The target is the protein component of ribonuclease P from Ahrensia, part of the enzyme that trims precursor tRNAs. The site spans a loop, adjoining strands and a helix rich in basic residues.

Target sequence: MMRKRAEFLSARNGVRATAKALRCEAQIVGENRDHPRIGFTVTKKNGNAVKRNRIKRRMRAAIQSAKNLKMRDGNNYVFIAKPNALTVPFVTLQSDIADLIRKSHKRLDVRPAAHNAKPDV

Starting nanobody: QVQLVESGGGSVQAGGSLRLSCAASGYTDDIFAMAWFRQAPGKGDERVAVINTFIGRTNYADSVKGRFTISQDNAKNTVYLQMNSLKPEDTALYYCASESFGPGGKYQTNWGQGTQVTVSS

The predicted pose of the binder on its target:
Amino acid sequence: MMRKRAEFLSARNGVRATAKALRCEAQIVGENRDHPRIGFTVTKKNGNAVKRNRIKRRMRAAIQSAKNLKMRDGNNYVFIAKPNALTVPFVTLQSDIADLIRKSHKRLDVRPAAHNAKPDV
Amino acid sequence: QVQLVESGGGSVQAGGSLRLSCAASGYTDDIFAMAWFRQAPGKGDERVAVINTFIGRTNYADSVKGRFTISQDNAKNTVYLQMNSLKPEDTALYYCASESFGPGGKYQTNWGQGTQVTVSS
């Protein structure tokens, strides 16, 4: 059922990554999901409603047009606009999204030092 | 504040085809997935198809694989369900749903009213 229990991104359960115009908070939510969940956050710091809606549209278009993003089905990704997200070139948003996904996966794949998994042998 | 309106339901003989449409309106920029569900008399809900509207990833219930195809037209905020080789057991109320992250990154679902599909022997 698509109507699964609500799941929220949390700093305790996820990782953060930063790029030039965007940030990303990513979280593993379950291995039995069949598509990634993707969200945008554009706060009042980015301007009025017209400017915020434009930033959202630019971010959505950047994700849809980027190739080979390799998003994982069991993950949530929330992209957060920095103040300059309205004005940077579109290619910057595209490269930021790709970089943020790569950085997020690297951090999700590396466990905290106190909890690093040891190989069996 | 997303509204979903289904259309294209009706009656058809076994072996026939129908194409359902689901048009989304309102604050659609935050939608990351759309899905088709069905409810047959005396049965629970079944998700028959889902599409991630950012990356185009699709998934199907085993009961409809090879017969049903979900697709999208982002310019119209519309998803379709092409239903081929219909069987009497496909008789159900078909309704669409959307997944989005709302304000504050909160996971949200929205649901349409549904369109009836009846397949006769």

All structures and binding effects here are computed predictions, not measurements. Numbering runs sequentially along each chain, with no antibody scheme. Changes always belong to the binder, and the residues they contact belong to the target.

## Design 1

Ala33 rests on target His35, Thr53 hydrogen-bonds to Arg60 and Gln64, and Tyr107 contacts Met2 and Arg37. Which binds more strongly, Ala33Gly + Thr53Gly + Tyr107Asp or the starting design?

Prediction: The starting design, by far. The variant finds no reliable pose. Losing an aromatic ring and adding two flexible glycines may both contribute.

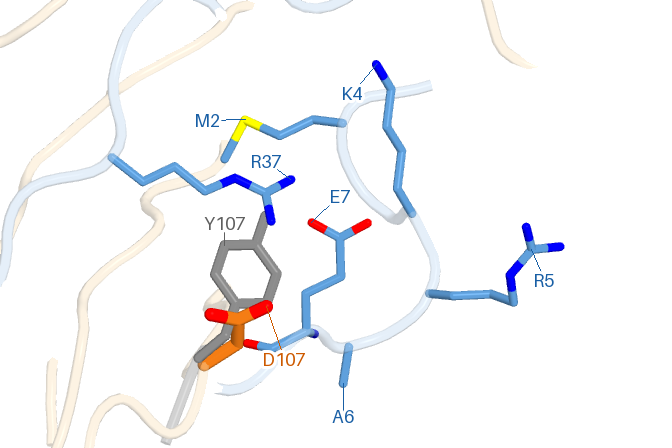
Tyr107Asp overlaid on the earlier pose near Met2 and Arg37, with the old side chain gray, the new one orange and target residues blue. These views use one predicted model apiece and draw its polar contacts as dashes; the text goes by what most predictions agree on, which may be fewer bonds.

## Design 2

Asn52 hydrogen-bonds to the target's Pro36 backbone, Phe101 lies along Arg37 to Gly39, and Tyr107 meets Arg37. Is the binder improved by Asn52Glu + Phe101Ile + Tyr107Leu?

Prediction: It appears not; binding worsens sharply. No dependable pose emerges, possibly because two rings leave the target's strand together.

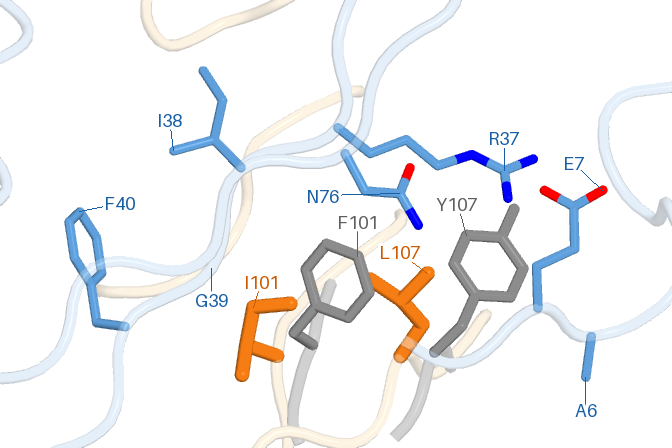
Phe101Ile + Tyr107Leu overlaid on the earlier pose near Arg37, Ile38 and Gly39.

## Design 3

Suppose Phe101His + Tyr107Phe were present, altering both CDR3 rings beside target Arg37. Would this be a poorer binder?

Prediction: No, a better one, and it becomes the running best. The pose shifts: His101 lies against Gly39 and Val78, and Phe107 against Arg37, Ile38, Asn76 and Val78. Dropping the hydroxyl may help that ring settle onto the sheet.

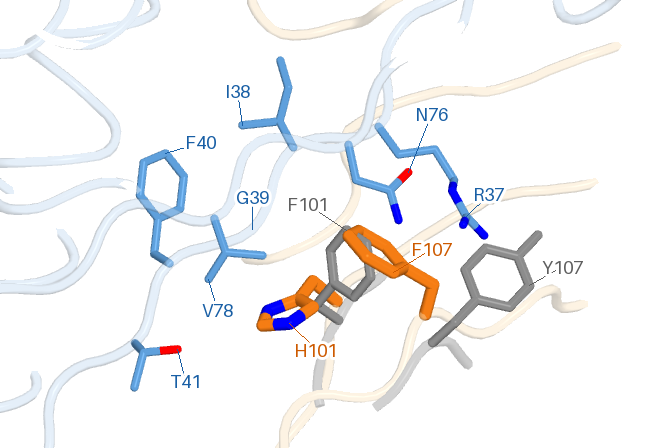
Phe101His + Tyr107Phe beside Arg37, Gly39, Asn76 and Val78.

## Design 4

Phe32 and Phe107 both cover target Arg37 and Ile38, while binder Arg57 bonds to Asp73 and the Met71 backbone. How does Phe32Asn + Arg57Asp + Phe107Trp rank against the running best?

Prediction: The running best binds far more strongly. The variant has no trustworthy pose. Charge repulsion from target Asp73 is plausible, though no change is tested alone.

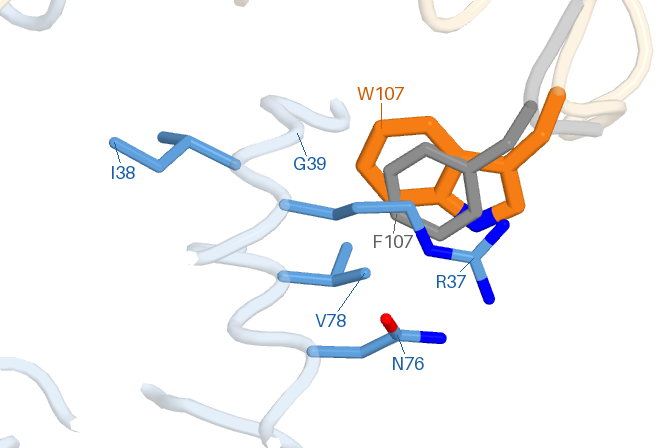
Phe107Trp overlaid on the earlier pose near Arg37, Ile38 and Val78.

## Design 5

Asn52 bonds to the target's Pro36 backbone, and His101 touches Gly39 and Val78. Does Asn52Val + His101Ile improve the binder?

Prediction: It appears not; binding is much weaker. Val52 touches His35 but has no side-chain hydrogen bond to offer, and Ile101 keeps only Gly39. Either loss could matter.

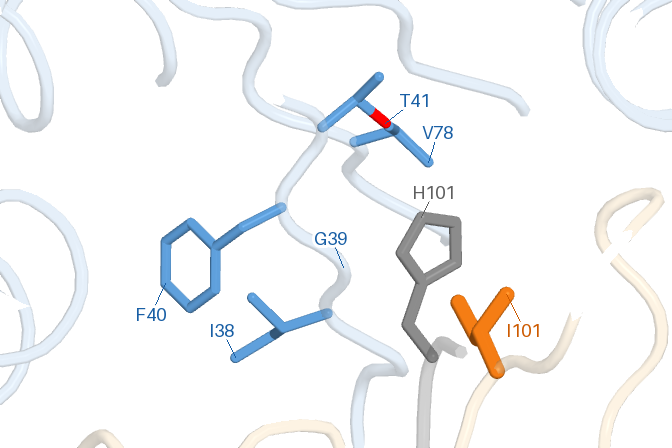
His101Ile near Gly39 and Val78.

## Design 6

Suppose Asn52His + His101Phe replaced those same partners of target Pro36, Gly39 and Val78. Would binding suffer?

Prediction: Yes, it is poorer. His52 keeps the backbone bond and both rings gain neighbors, but the pose shifts and Phe107 loses Asn76. The contacts do not clearly explain the decline.

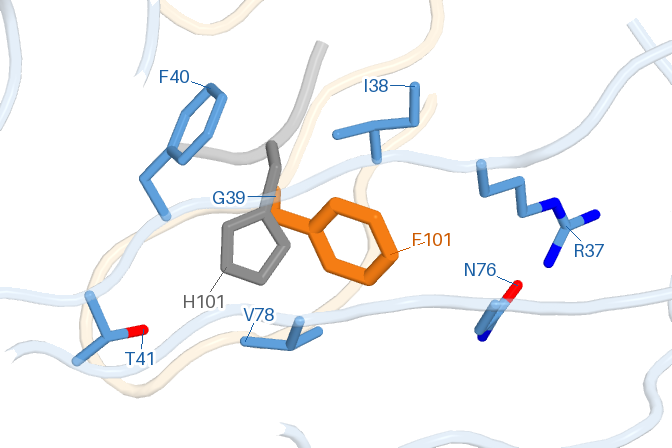
His101Phe beside Arg37, Gly39, Asn76 and Val78.

## Design 7

Ala33 now only grazes target His35, and Phe54 sits among Ile38, Phe40, Arg60, Ile63 and Gln64. Which binds more strongly, Ala33Leu + Phe54Tyr or the running best?

Prediction: Neither; they look equivalent, so the running best stays. Tyr54 keeps the same neighbors. Leu33 reaches His35 and Val121, perhaps offset by Asn52 losing its backbone bond.

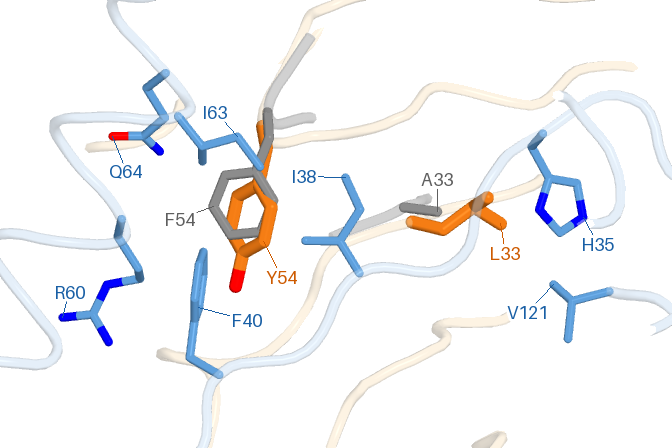
Ala33Leu + Phe54Tyr with His35, Ile38, Phe40 and Val121.

## Design 8

Phe54 occupies that pocket between the target's strand and helix, and Phe107 covers Arg37, Ile38, Asn76 and Val78. Is the binder improved by Phe54Ile + Phe107Trp?

Prediction: It appears so, greatly, and both changes carry forward. Ile54 retains every neighbor except Gln64, while Trp107 adds Gly39. Binder Asp29 switches its salt bridge from target Arg60 to Arg57. The broad indole probably suits the flat patch at glycine, and isoleucine the greasy pocket. Trp107 alone therefore seems unlikely to explain design 4.

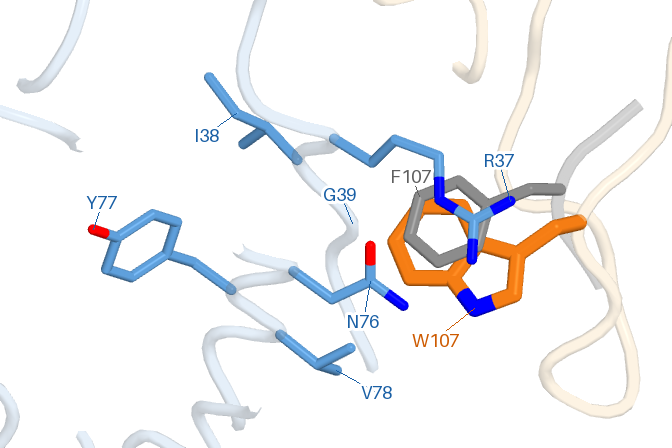
Phe107Trp against Arg37, Ile38, Gly39, Asn76 and Val78.

## Design 9

Ile31 bonds through its backbone to target Arg60, and Glu99 hydrogen-bonds to His35. Would Ile31Tyr + Glu99Leu make a poorer binder?

Prediction: Yes, a poorer one. Tyr31 preserves the backbone bond, while Leu99 touches Arg37 and Val121. Losing the polar link to His35 may be the cost.

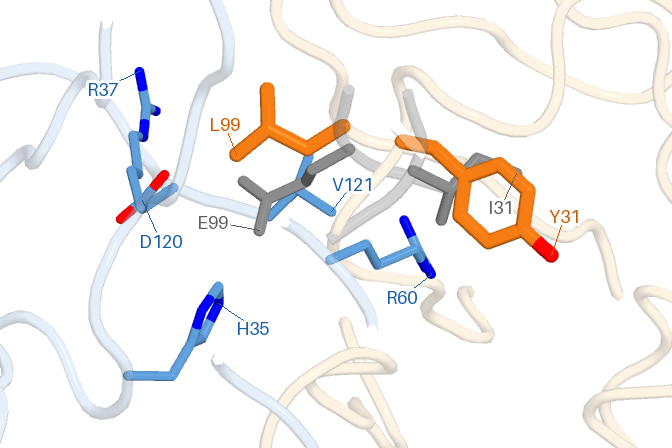
Ile31Tyr + Glu99Leu near His35, Arg37, Arg60 and Val121.

## Design 10

Ile54 fills the pocket by target Phe40, while His101 and Trp107 share Gly39 and Val78. How does Ile54Phe + His101Gly + Trp107His rank against the running best?

Prediction: The running best is much stronger. The pose moves, and although Phe54 keeps the pocket contacts, Gly101 scarcely reaches the strand and His107 holds only Arg37. Uncovering the sheet is the likely problem.

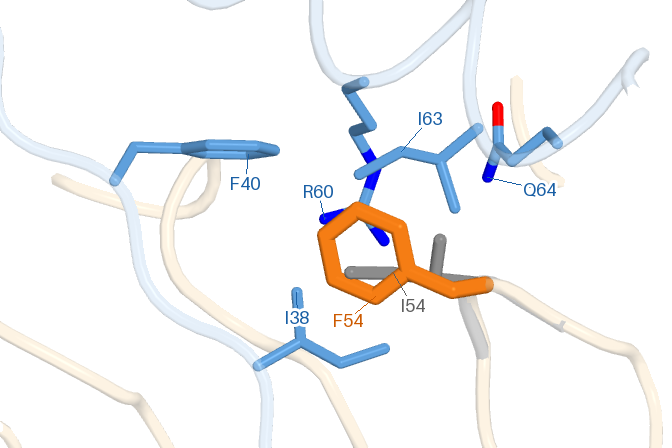
Ile54Phe among Ile38, Phe40, Arg60 and Ile63.

## Design 11

Asn52 bonds to the target's Pro36 backbone, and Asn59 leans on Asp34 and bonds to its backbone. Does Asn52Tyr + Asn59His improve the binder?

Prediction: It appears not; binding worsens. Tyr52 bonds to Asp34 and His35 instead of Pro36, and His59 keeps only the hydrogen bond. The larger rings may fit this loop less well.

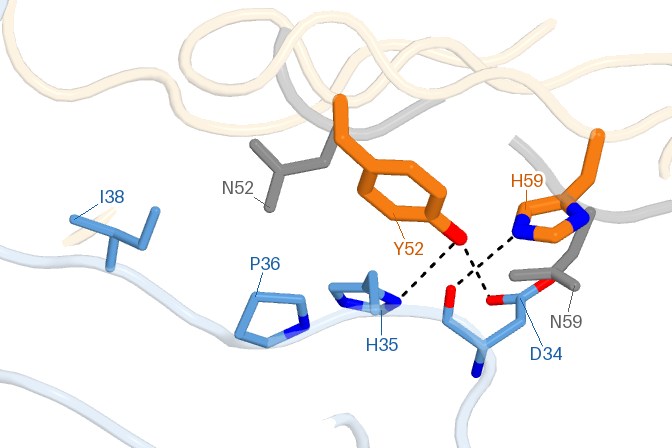
Asn52Tyr + Asn59His beside Asp34, His35 and Pro36.

## Design 12

Suppose Asn59Gln + Trp107Ser were present, where Asn59 holds target Asp34 and Trp107 spans the sheet. Would binding weaken?

Prediction: Yes, severely. Gln59 loses the backbone bond, and Ser107 offers just a hydrogen bond to Arg37, probably a poor exchange for the indole's broad surface.

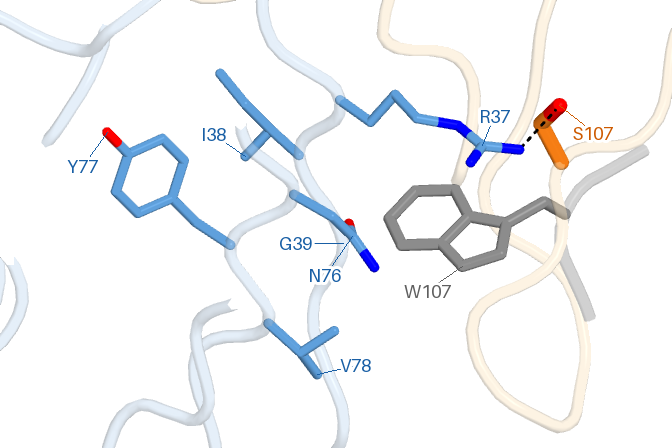
Trp107Ser near Arg37, Gly39 and Val78.

## Design 13

Asp29 pairs with target Arg57, Ala33 brushes His35, and Thr53 hydrogen-bonds to Arg60. Which is stronger, Asp29Glu + Ala33Pro + Thr53His or the running best?

Prediction: The running best, by a wide margin. Glu29 pairs with Arg60, Pro33 meets His35, and His53 only skims Gln64. The pose shifts, taking Ile54 off Ile38 and Phe32 off Arg37, which may outweigh the new contacts.

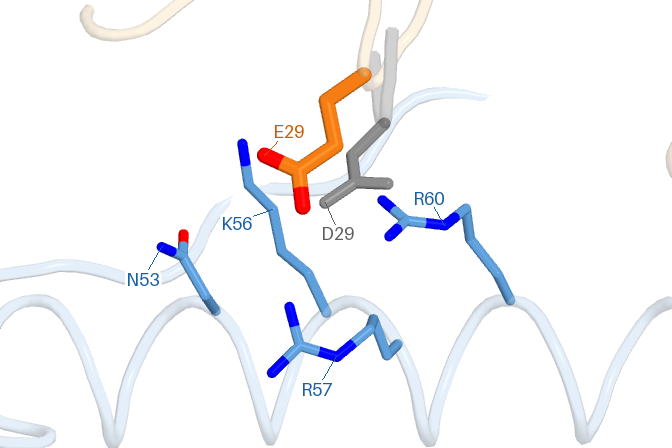
Asp29Glu near the target's Lys56, Arg57 and Arg60.

## Design 14

Ile54 contacts target Ile38, Phe40, Arg60 and Ile63, and Trp107 covers the neighboring sheet. Is Ile54Thr + Trp107Gln an improvement?

Prediction: It appears not; binding drops steeply. Thr54 gains a backbone bond to Gln64 but loses Arg60 and Ile63, and Gln107 touches only Arg37. Both sites seem to prefer nonpolar bulk.

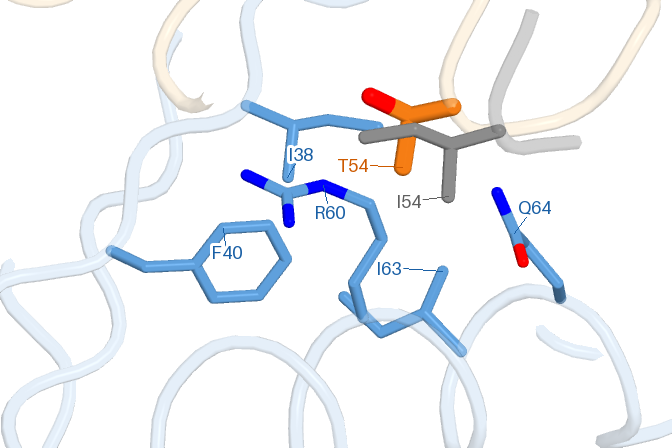
Ile54Thr near Ile38, Phe40, Ile63 and Gln64.

## Design 15

Ile31 makes a backbone bond to target Arg60, and Phe32 lies on Arg37 and Ile38. Would Ile31Asp + Phe32Glu give a poorer binder?

Prediction: Yes, far poorer. Asp31 keeps its bond, but Glu32 retains only Ile38 and Trp107 slips off Val78. Despite the nearby arginines, neither new acid forms a salt bridge, and a charge beside Ile38 is probably unfavorable.

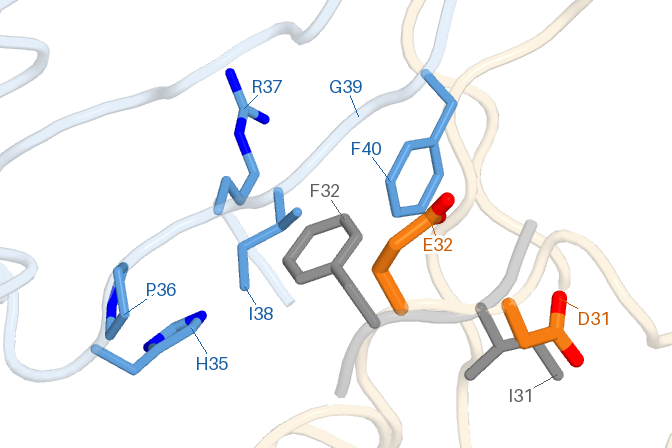
Ile31Asp + Phe32Glu near Arg37 and Ile38.

## Design 16

Asp29 forms a salt bridge with target Arg57, while Asn52 and Ile55 both contact Pro36. How does Asp29Asn + Asn52His + Ile55Leu rank against the running best?

Prediction: The variant appears stronger and becomes the running best. Asn29 gives up the salt bridge and rests on Lys56. His52 keeps the Pro36 backbone bond and adds packing on His35, Pro36 and Ile38, while Leu55 extends to Ile38 and Met71. Fuller coverage may explain the gain, but His52 also appears in the weaker design 6, so it cannot take the credit alone.

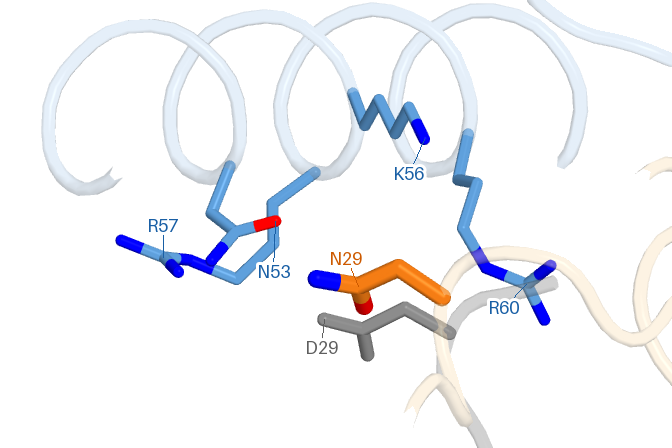
Asp29Asn near the target's Lys56, Arg57 and Arg60.

## Design 17

Ala35 and Ser98 make no lasting target contact, whereas Trp107 spans the sheet. Is the binder improved by Ala35Phe + Ser98Thr + Trp107Leu?

Prediction: It appears not; binding is much worse. Phe35 reaches Met2 and His35, and Thr98 grazes Met2. Leu107 leaves the sheet and just brushes Arg5 and Phe8, suggesting that hydrophobicity alone cannot replace the ring.

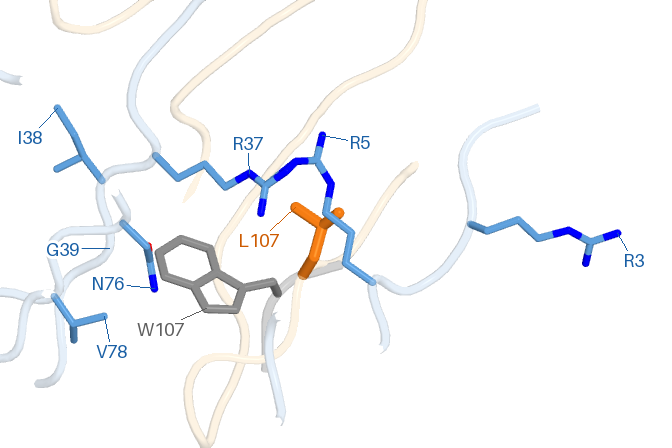
Trp107Leu with Arg5, Arg37, Gly39 and Val78.

## What the predictions favor

The overall best is design 16, predicted to bind far more strongly than the start, with a confidently modelled interface. It carries Asp29Asn + Asn52His + Phe54Ile + Ile55Leu + Phe101His + Tyr107Trp.

Final sequence: QVQLVESGGGSVQAGGSLRLSCAASGYTNDIFAMAWFRQAPGKGDERVAVIHTILGRTNYADSVKGRFTISQDNAKNTVYLQMNSLKPEDTALYYCASESHGPGGKWQTNWGQGTQVTVSS

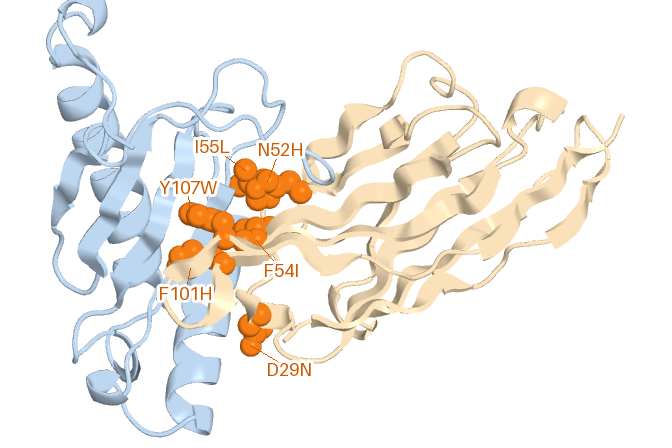
The final complex, with the target pale blue, the binder pale orange and side chains that differ from the start as orange spheres.

Because changes always come in groups, each preference is an inference. The predictions favor covering the target's sheet around Arg37, Ile38, Gly39 and Val78 with rings: tryptophan at binder position 107, histidine at 101 and phenylalanine at 32. The pocket by target Phe40 and Ile63 suits a hydrophobic residue at 54, with isoleucine in the best design, and binder Leu55 extends the cover to Met71.

Around this core, the favored designs keep a side chain at 52 able to bond to the target's Pro36 backbone. They also pair binder Asp30 with Lys56, Arg47 and Asn59 with Asp34, Arg57 with Asp73, and Glu99 with His35. A salt bridge from position 29 appears dispensable.

The predictions argue against small, polar or aliphatic replacements for Trp107, against adding acids at 31 and 32 simply because the target is basic, and against trading broad packing for a lone hydrogen bond.